# Side-chain replacements in a nanobody against a Nocardia recombinase domain

The target was a resolvase/invertase-type recombinase catalytic domain-containing protein from Nocardia, possibly a single domain of it: MTFLALGYLRTDVSRQQREWDEARIRSLARRLGYDLADTIACDADDPVQVQRLMETVHELDVEAVIVPTADHFDEHTVPAELIKVTDVITVAPEQTFARWSTGALPRHD

The starting binder was a nanobody: EVQLLESGGGLVQAGDSLRLSCAASGRTDRIYATGWFRQAPGKEREFVAAIFRPGGPTYYADSVKGRFTISRDNAKNTVYLQMNSLKPEDTAIYYCAARVGGRGGYIDGEEAYNYWGQGTQVTVSS

Computed backbone of the complex, before any changes:
Amino acid sequence: MTFLALGYLRTDVSRQQREWDEARIRSLARRLGYDLADTIACDADDPVQVQRLMETVHELDVEAVIVPTADHFDEHTVPAELIKVTDVITVAPEQTFARWSTGALPRHD
Amino acid sequence: EVQLLESGGGLVQAGDSLRLSCAASGRTDRIYATGWFRQAPGKEREFVAAIFRPGGPTYYADSVKGRFTISRDNAKNTVYLQMNSLKPEDTAIYYCAARVGGRGGYIDGEEAYNYWGQGTQVTVSS
């Protein structure tokens, strides 16, 4: 049983570790029970980085986006606009940011 | 197709505990998240708690944090809501809901959930 997920990374953040980052995204997806449809790679010059990700999330109707770390987003922070349309999971540290109506990150207990 | 059946409701006094069960049948392997909602007379249905199947994270409405605990028994395909320190304000029909997939919806919103149980009444007297 699997749930659809999409990987995301920035090549200017991964650099020479890109294959490692792709592998740990795939490994986490498998361990959590996600079917990883694809991993989207963007560079720093891509003017539509997160927007392209959000479009693919919508097209494939994925439940989650998996990233190596929050450093792959601007300001080292998972974007509120992204969490409004999909769950986001970081590999290191392992955290799930669930979709929430205010766009704020819900606190776990 | 998923069917959900709530049980465990009843009449209790303030301060008591009660455990609700949500038994799932059908294509239960497809359930991504299970949530509890409640509806008091004359009010709109509100989010109470949710548990995700992947990794098992749990989420709670502020009004129940520290008093309610959601948990899952995969062997029985059942999700529980342990309700402690019950208050008269907790009086409501409690509904179990399952998200199987599809687009959109926040985990704390009804729109995220495809399947719903019939509800179980919880009444807390002062």

The site spanned the target's N-terminal M1 and F3, L32 and Y34, acidic D61 and E63, K84 and D87, and the tail from T96 onward. Residues are numbered sequentially along each chain, not by an antibody scheme. All structures and binding outcomes here were computed rather than measured. Each variant was built on, and compared with, the best design so far, called the incumbent.

## D29W + G102Y

The D29W + G102Y variant's predicted grip on the target was far looser than before. In CDR1, D29 had rested against target M1, while the backbone of G102 in CDR3 had hydrogen-bonded to target D61. No reliable pose emerged, perhaps because one of the new rings lacked room.

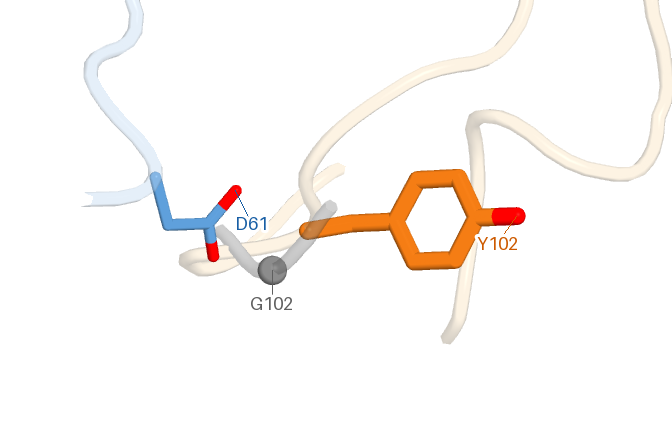
G102Y laid onto the earlier pose near target D61, with the old side chain gray, the new one orange and target residues blue. Each close-up shows one of several predicted models, with close polar atoms joined by dashes; a bond that most other predictions lack is treated as absent in the text.

## T58D + D108T

The T58D + D108T form was predicted to grip much less tightly. T58 in CDR2 had only grazed target H108, but D108 in CDR3 had lain against target W100 and S101, hydrogen-bonding to S101's side chain and backbone. The variant could not be placed confidently. Losing that carboxylate was the likelier cause, though it was not tested alone.

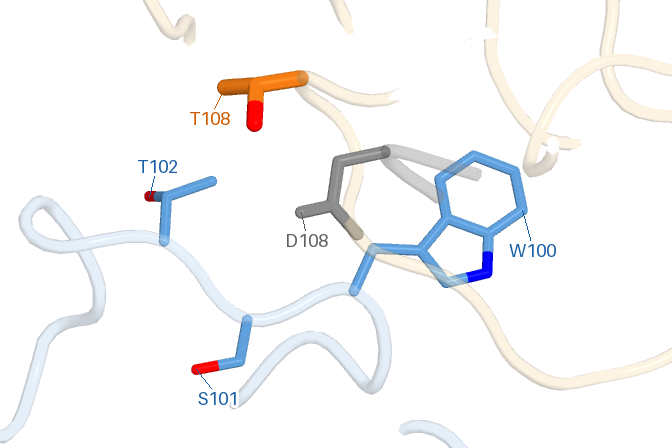
D108T beside target W100, S101 and T102.

## R30S + I107L

It seemed that R30S + I107L left predicted affinity higher, and both were carried forward. In CDR1, S30 settled against target M1, which arginine had only brushed. In CDR3, L107 preserved isoleucine's backbone hydrogen bond to target R99 and its packing on target W100. Binder K65 also no longer sat near target R107, so reduced repulsion may have contributed.

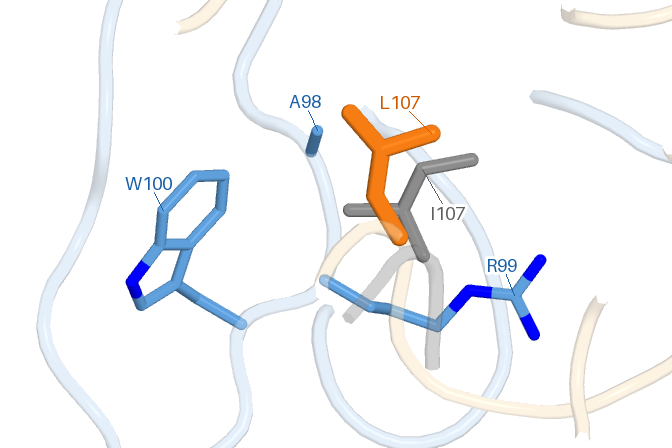
I107L with target A98, R99 and W100.

## Y59T + G101N

When Y59T + G101N was introduced into the incumbent, modelled binding weakened. Y59 in CDR2 had hydrogen-bonded to the target's T96 backbone and covered A98, W100 and P106; the shorter threonine reached only W100. In CDR3, N101 merely skimmed target E63. Binder R53 gained contacts with target L32 and Y34, but its neighbour P54 lost those residues and F3.

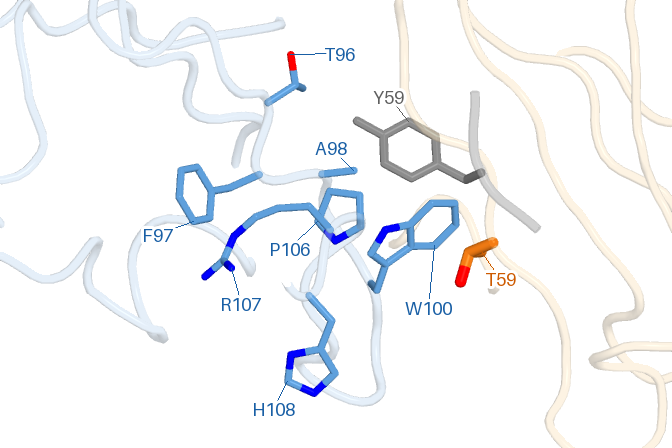
Y59T among target T96, A98, W100 and P106.

## R27K + F52W

The R27K + F52W variant's computed grip was looser. K27 in CDR1 lost arginine's faint contact with target M1. In CDR2, F52 had packed against target D87, T96 and A98; tryptophan hydrogen-bonded to D87 but packed only against A98. Binder P54 again left its hydrophobic patch, suggesting that the larger ring displaced the loop.

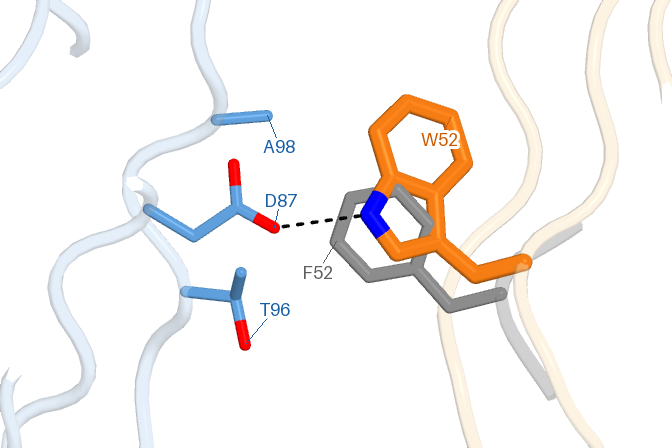
F52W with target D87, T96 and A98.

## T58K + Y59W

The T58K + Y59W form was expected to grip less tightly. K58 gained a salt bridge to target D109. W59 still covered target A98, W100 and P106, but lacked tyrosine's hydroxyl and lost the bond to T96. Binder F52 and P54 also shed contacts. An ion pair at the chain's end apparently could not compensate.

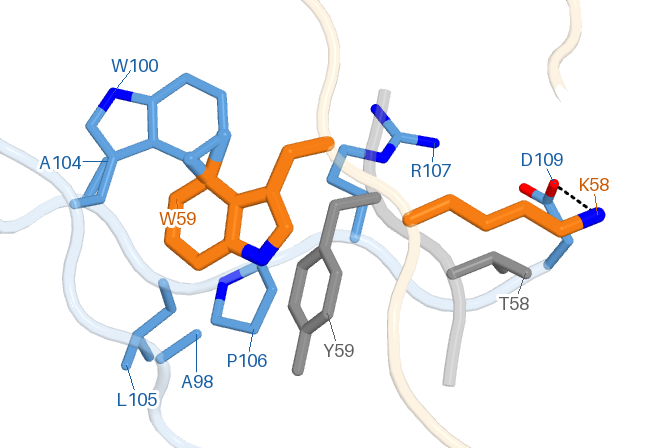
Y59W and T58K near target A98, W100, P106 and D109.

## I31V + D108L

I31V + D108L appeared to leave predicted affinity far lower. I31 in CDR1 had only just reached target F3, and valine was a modest trim. Leucine resembles aspartate in shape, but its side chain cannot hydrogen-bond to target S101. That loss plausibly explained why no dependable pose was found.

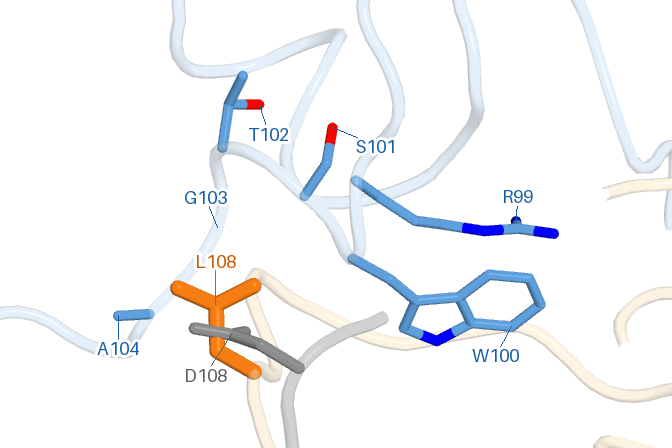
D108L near target R99, W100 and S101.

## F52I + E111D

With F52I + E111D in the incumbent, predicted binding improved, and the pair was kept. I52 only lightly touched target Y34, D87, T96 and A98, the last three of which phenylalanine had packed against. Position 111 in CDR3 had no lasting target contact before or after. These contacts did not explain the gain, although a smaller residue at 52 may have eased crowding.

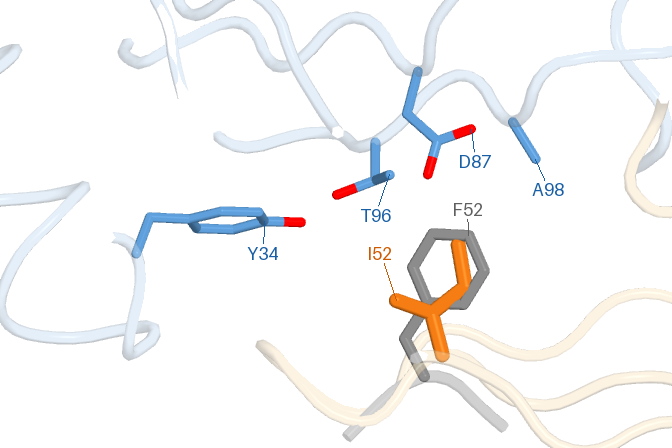
F52I among target Y34, D87, T96 and A98.

## T58V + D108Y

The T58V + D108Y variant's modelled grip was much looser, and its pose uncertain. T58 had only brushed target R107, and valine is about the same size. Tyrosine at 108 seemed the greater disruption, putting a long, neutral ring where a compact carboxylate had bonded to target S101.

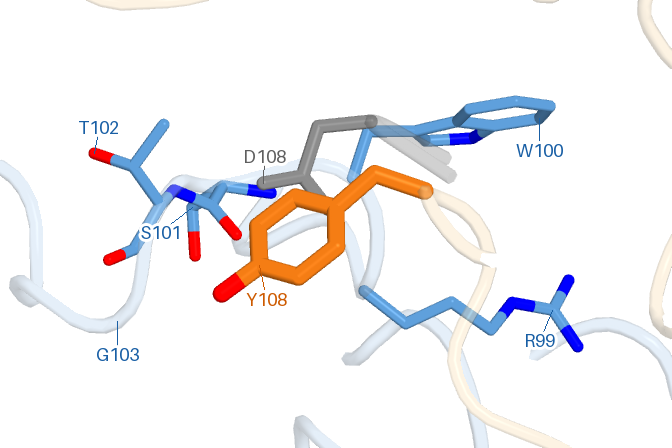
D108Y near target R99, W100 and S101.

## V100L + G104N

The V100L + G104N form was predicted to grip more tightly and became the incumbent. Neither CDR3 position touched the target consistently, before or after, and binder R99 even lost its salt bridge to target E63. The contacts offered no explanation; an effect on loop shape was one possibility.

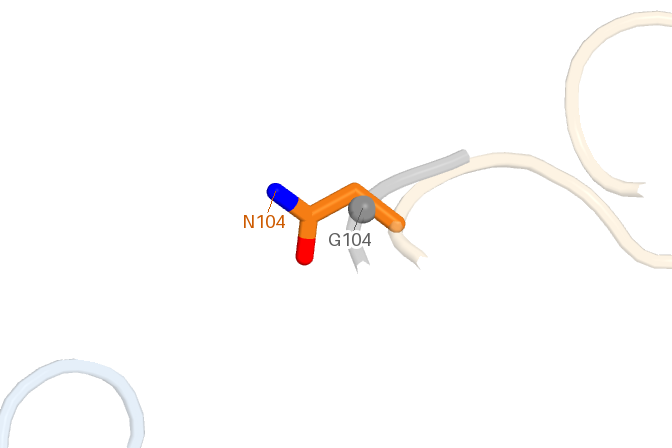
G104N, with no target residue close enough to draw.

## T58F + D108K

It seemed that T58F + D108K left computed affinity far lower. T58 had grazed target D109, whereas D108 now hydrogen-bonded to both target W100 and S101. No trustworthy pose resulted. Lysine's side chain cannot accept hydrogen bonds, which probably mattered, although the bulky F58 could also have interfered.

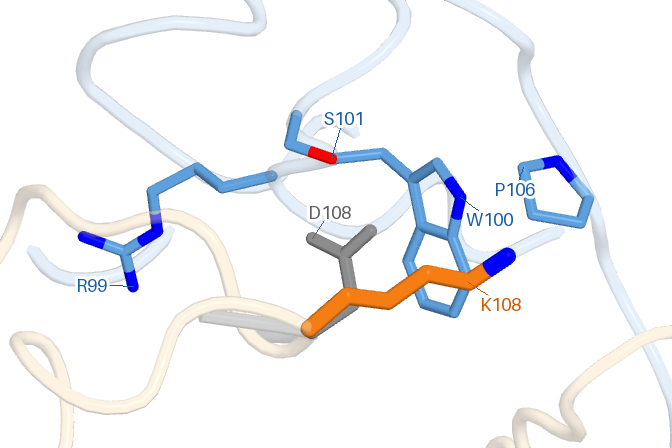
D108K laid onto the earlier pose near target R99, W100 and S101.

## R99E + Y106F

When R99E + Y106F was introduced into CDR3, predicted binding weakened sharply. Binder R99 had sat near the like-charged target R99, which glutamate hardly touched. F106 kept tyrosine's packing against target K84, R99, W100 and S101. Relieving repulsion while preserving packing looked favorable, so the contacts left this result unexplained.

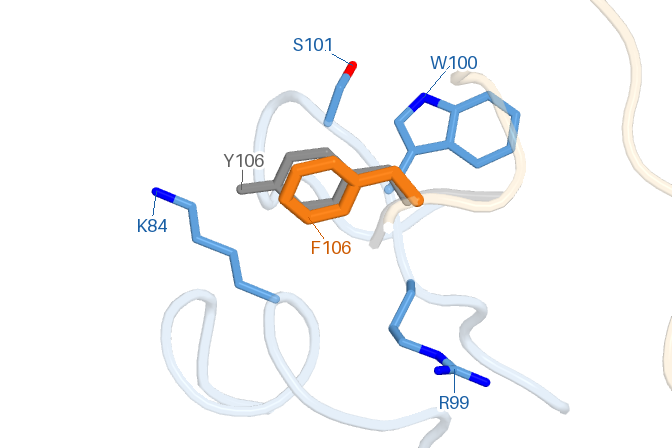
Y106F against target K84, R99, W100 and S101.

## I31P + G101L

The I31P + G101L variant's expected grip was far looser. P31 lost isoleucine's light touch on target F3, while L101 pressed against target F3 and G33. The binder shifted, and its Y32 lost packing on target F3 and Y34, along with its hydrogen bond to Y34. Either proline's rigidity or leucine's bulk could have dislodged it.

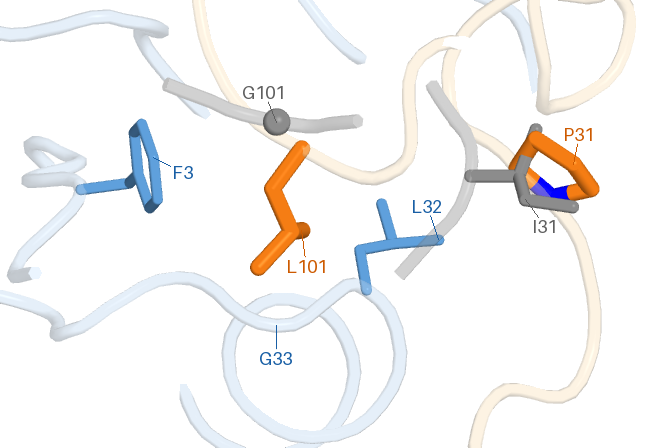
G101L and I31P near target F3, L32 and G33, with the old binder laid onto the new pose.

## Y32F + D108Y

The Y32F + D108Y form was modelled as gripping much less tightly. Y32 in CDR1 had nestled among target F3, Y34 and E63, hydrogen-bonding to Y34 and D87. The pair removed both its hydroxyl and the carboxylate at 108, and no convincing pose remained. Either loss might have sufficed.

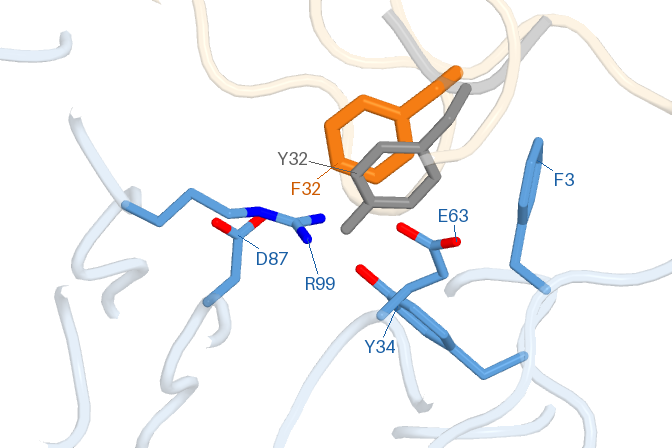
Y32F among target F3, Y34, E63 and D87.

## T58S + Y59L

T58S + Y59L seemed to leave predicted affinity lower. S58 stayed peripheral, skimming target H108. L59 retained packing on target A98 and W100 but lost P106 and the bond to T96, and binder L107 slipped off A98 and W100. As with threonine and tryptophan, the missing T96 bond was a plausible contributor.

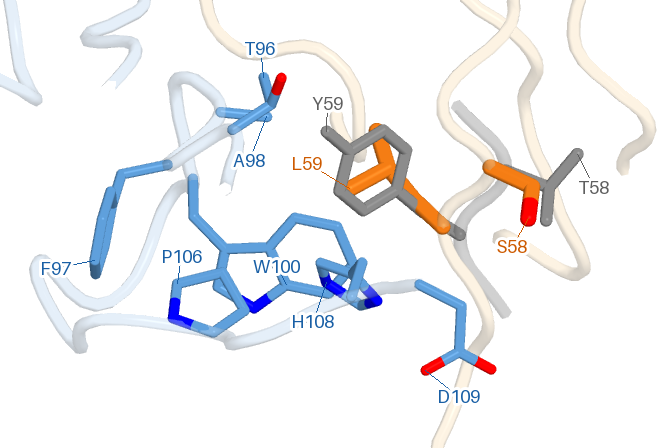
Y59L and T58S near target T96, A98, W100, P106 and H108.

## Y32F + G105R

With Y32F + G105R in the incumbent, computed binding fell steeply and the pose became unreliable. Phenylalanine again lacked the hydroxyl for bonding to target Y34 and D87. In CDR3, G105 had just touched target R99, so arginine may have added crowding and repulsion. The two effects could not be separated.

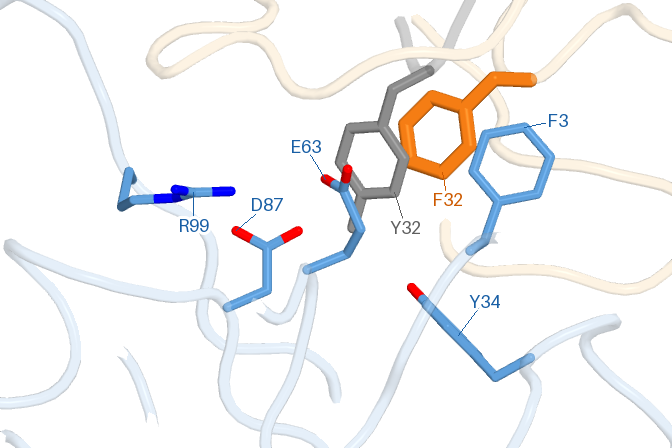
Y32F beside target F3, Y34, D87 and R99.

## The final design

The best design carried R30S + F52I + V100L + G104N + I107L + E111D: EVQLLESGGGLVQAGDSLRLSCAASGRTDSIYATGWFRQAPGKEREFVAAIIRPGGPTYYADSVKGRFTISRDNAKNTVYLQMNSLKPEDTAIYYCAARLGGRNGYLDGEDAYNYWGQGTQVTVSS

It had a confidently modelled interface and was predicted to bind far better than the starting nanobody.

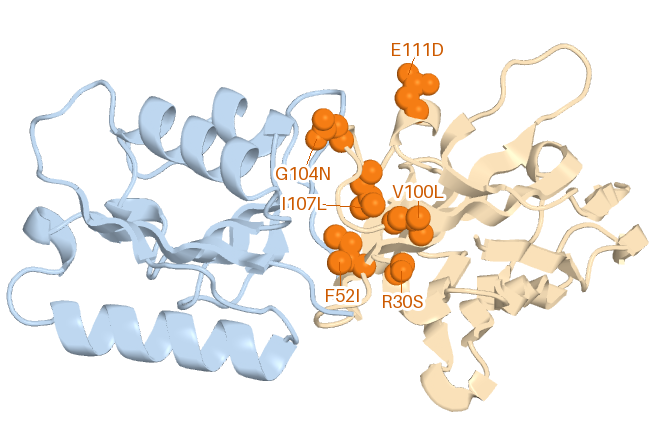
The final complex, with the target pale blue, the binder pale orange and side chains that differ from the start as orange spheres.

## What this target wants

The predictions favored a binder that held two regions. At target F3, Y34 and D87, binder position 32 suited tyrosine, supplying both a ring and a hydroxyl, with P54 packed nearby. Around target W100, the binder offered aromatic F47 and Y106, leucine at 107 with its backbone bonded to target R99, tyrosine at 59 reaching the T96 backbone, and aspartate at 108 bonded to W100 and S101.

The predictions argued against replacing binder D108, Y32 or Y59, enlarging position 52, or swapping glycines 101, 102 and 105 for bigger residues. New salt bridges or relief of like charges were no guarantee of improvement. Because every replacement came with a partner, these remain inferences, best supported at 108 and 59, where several different side chains accompanied weaker predicted binding.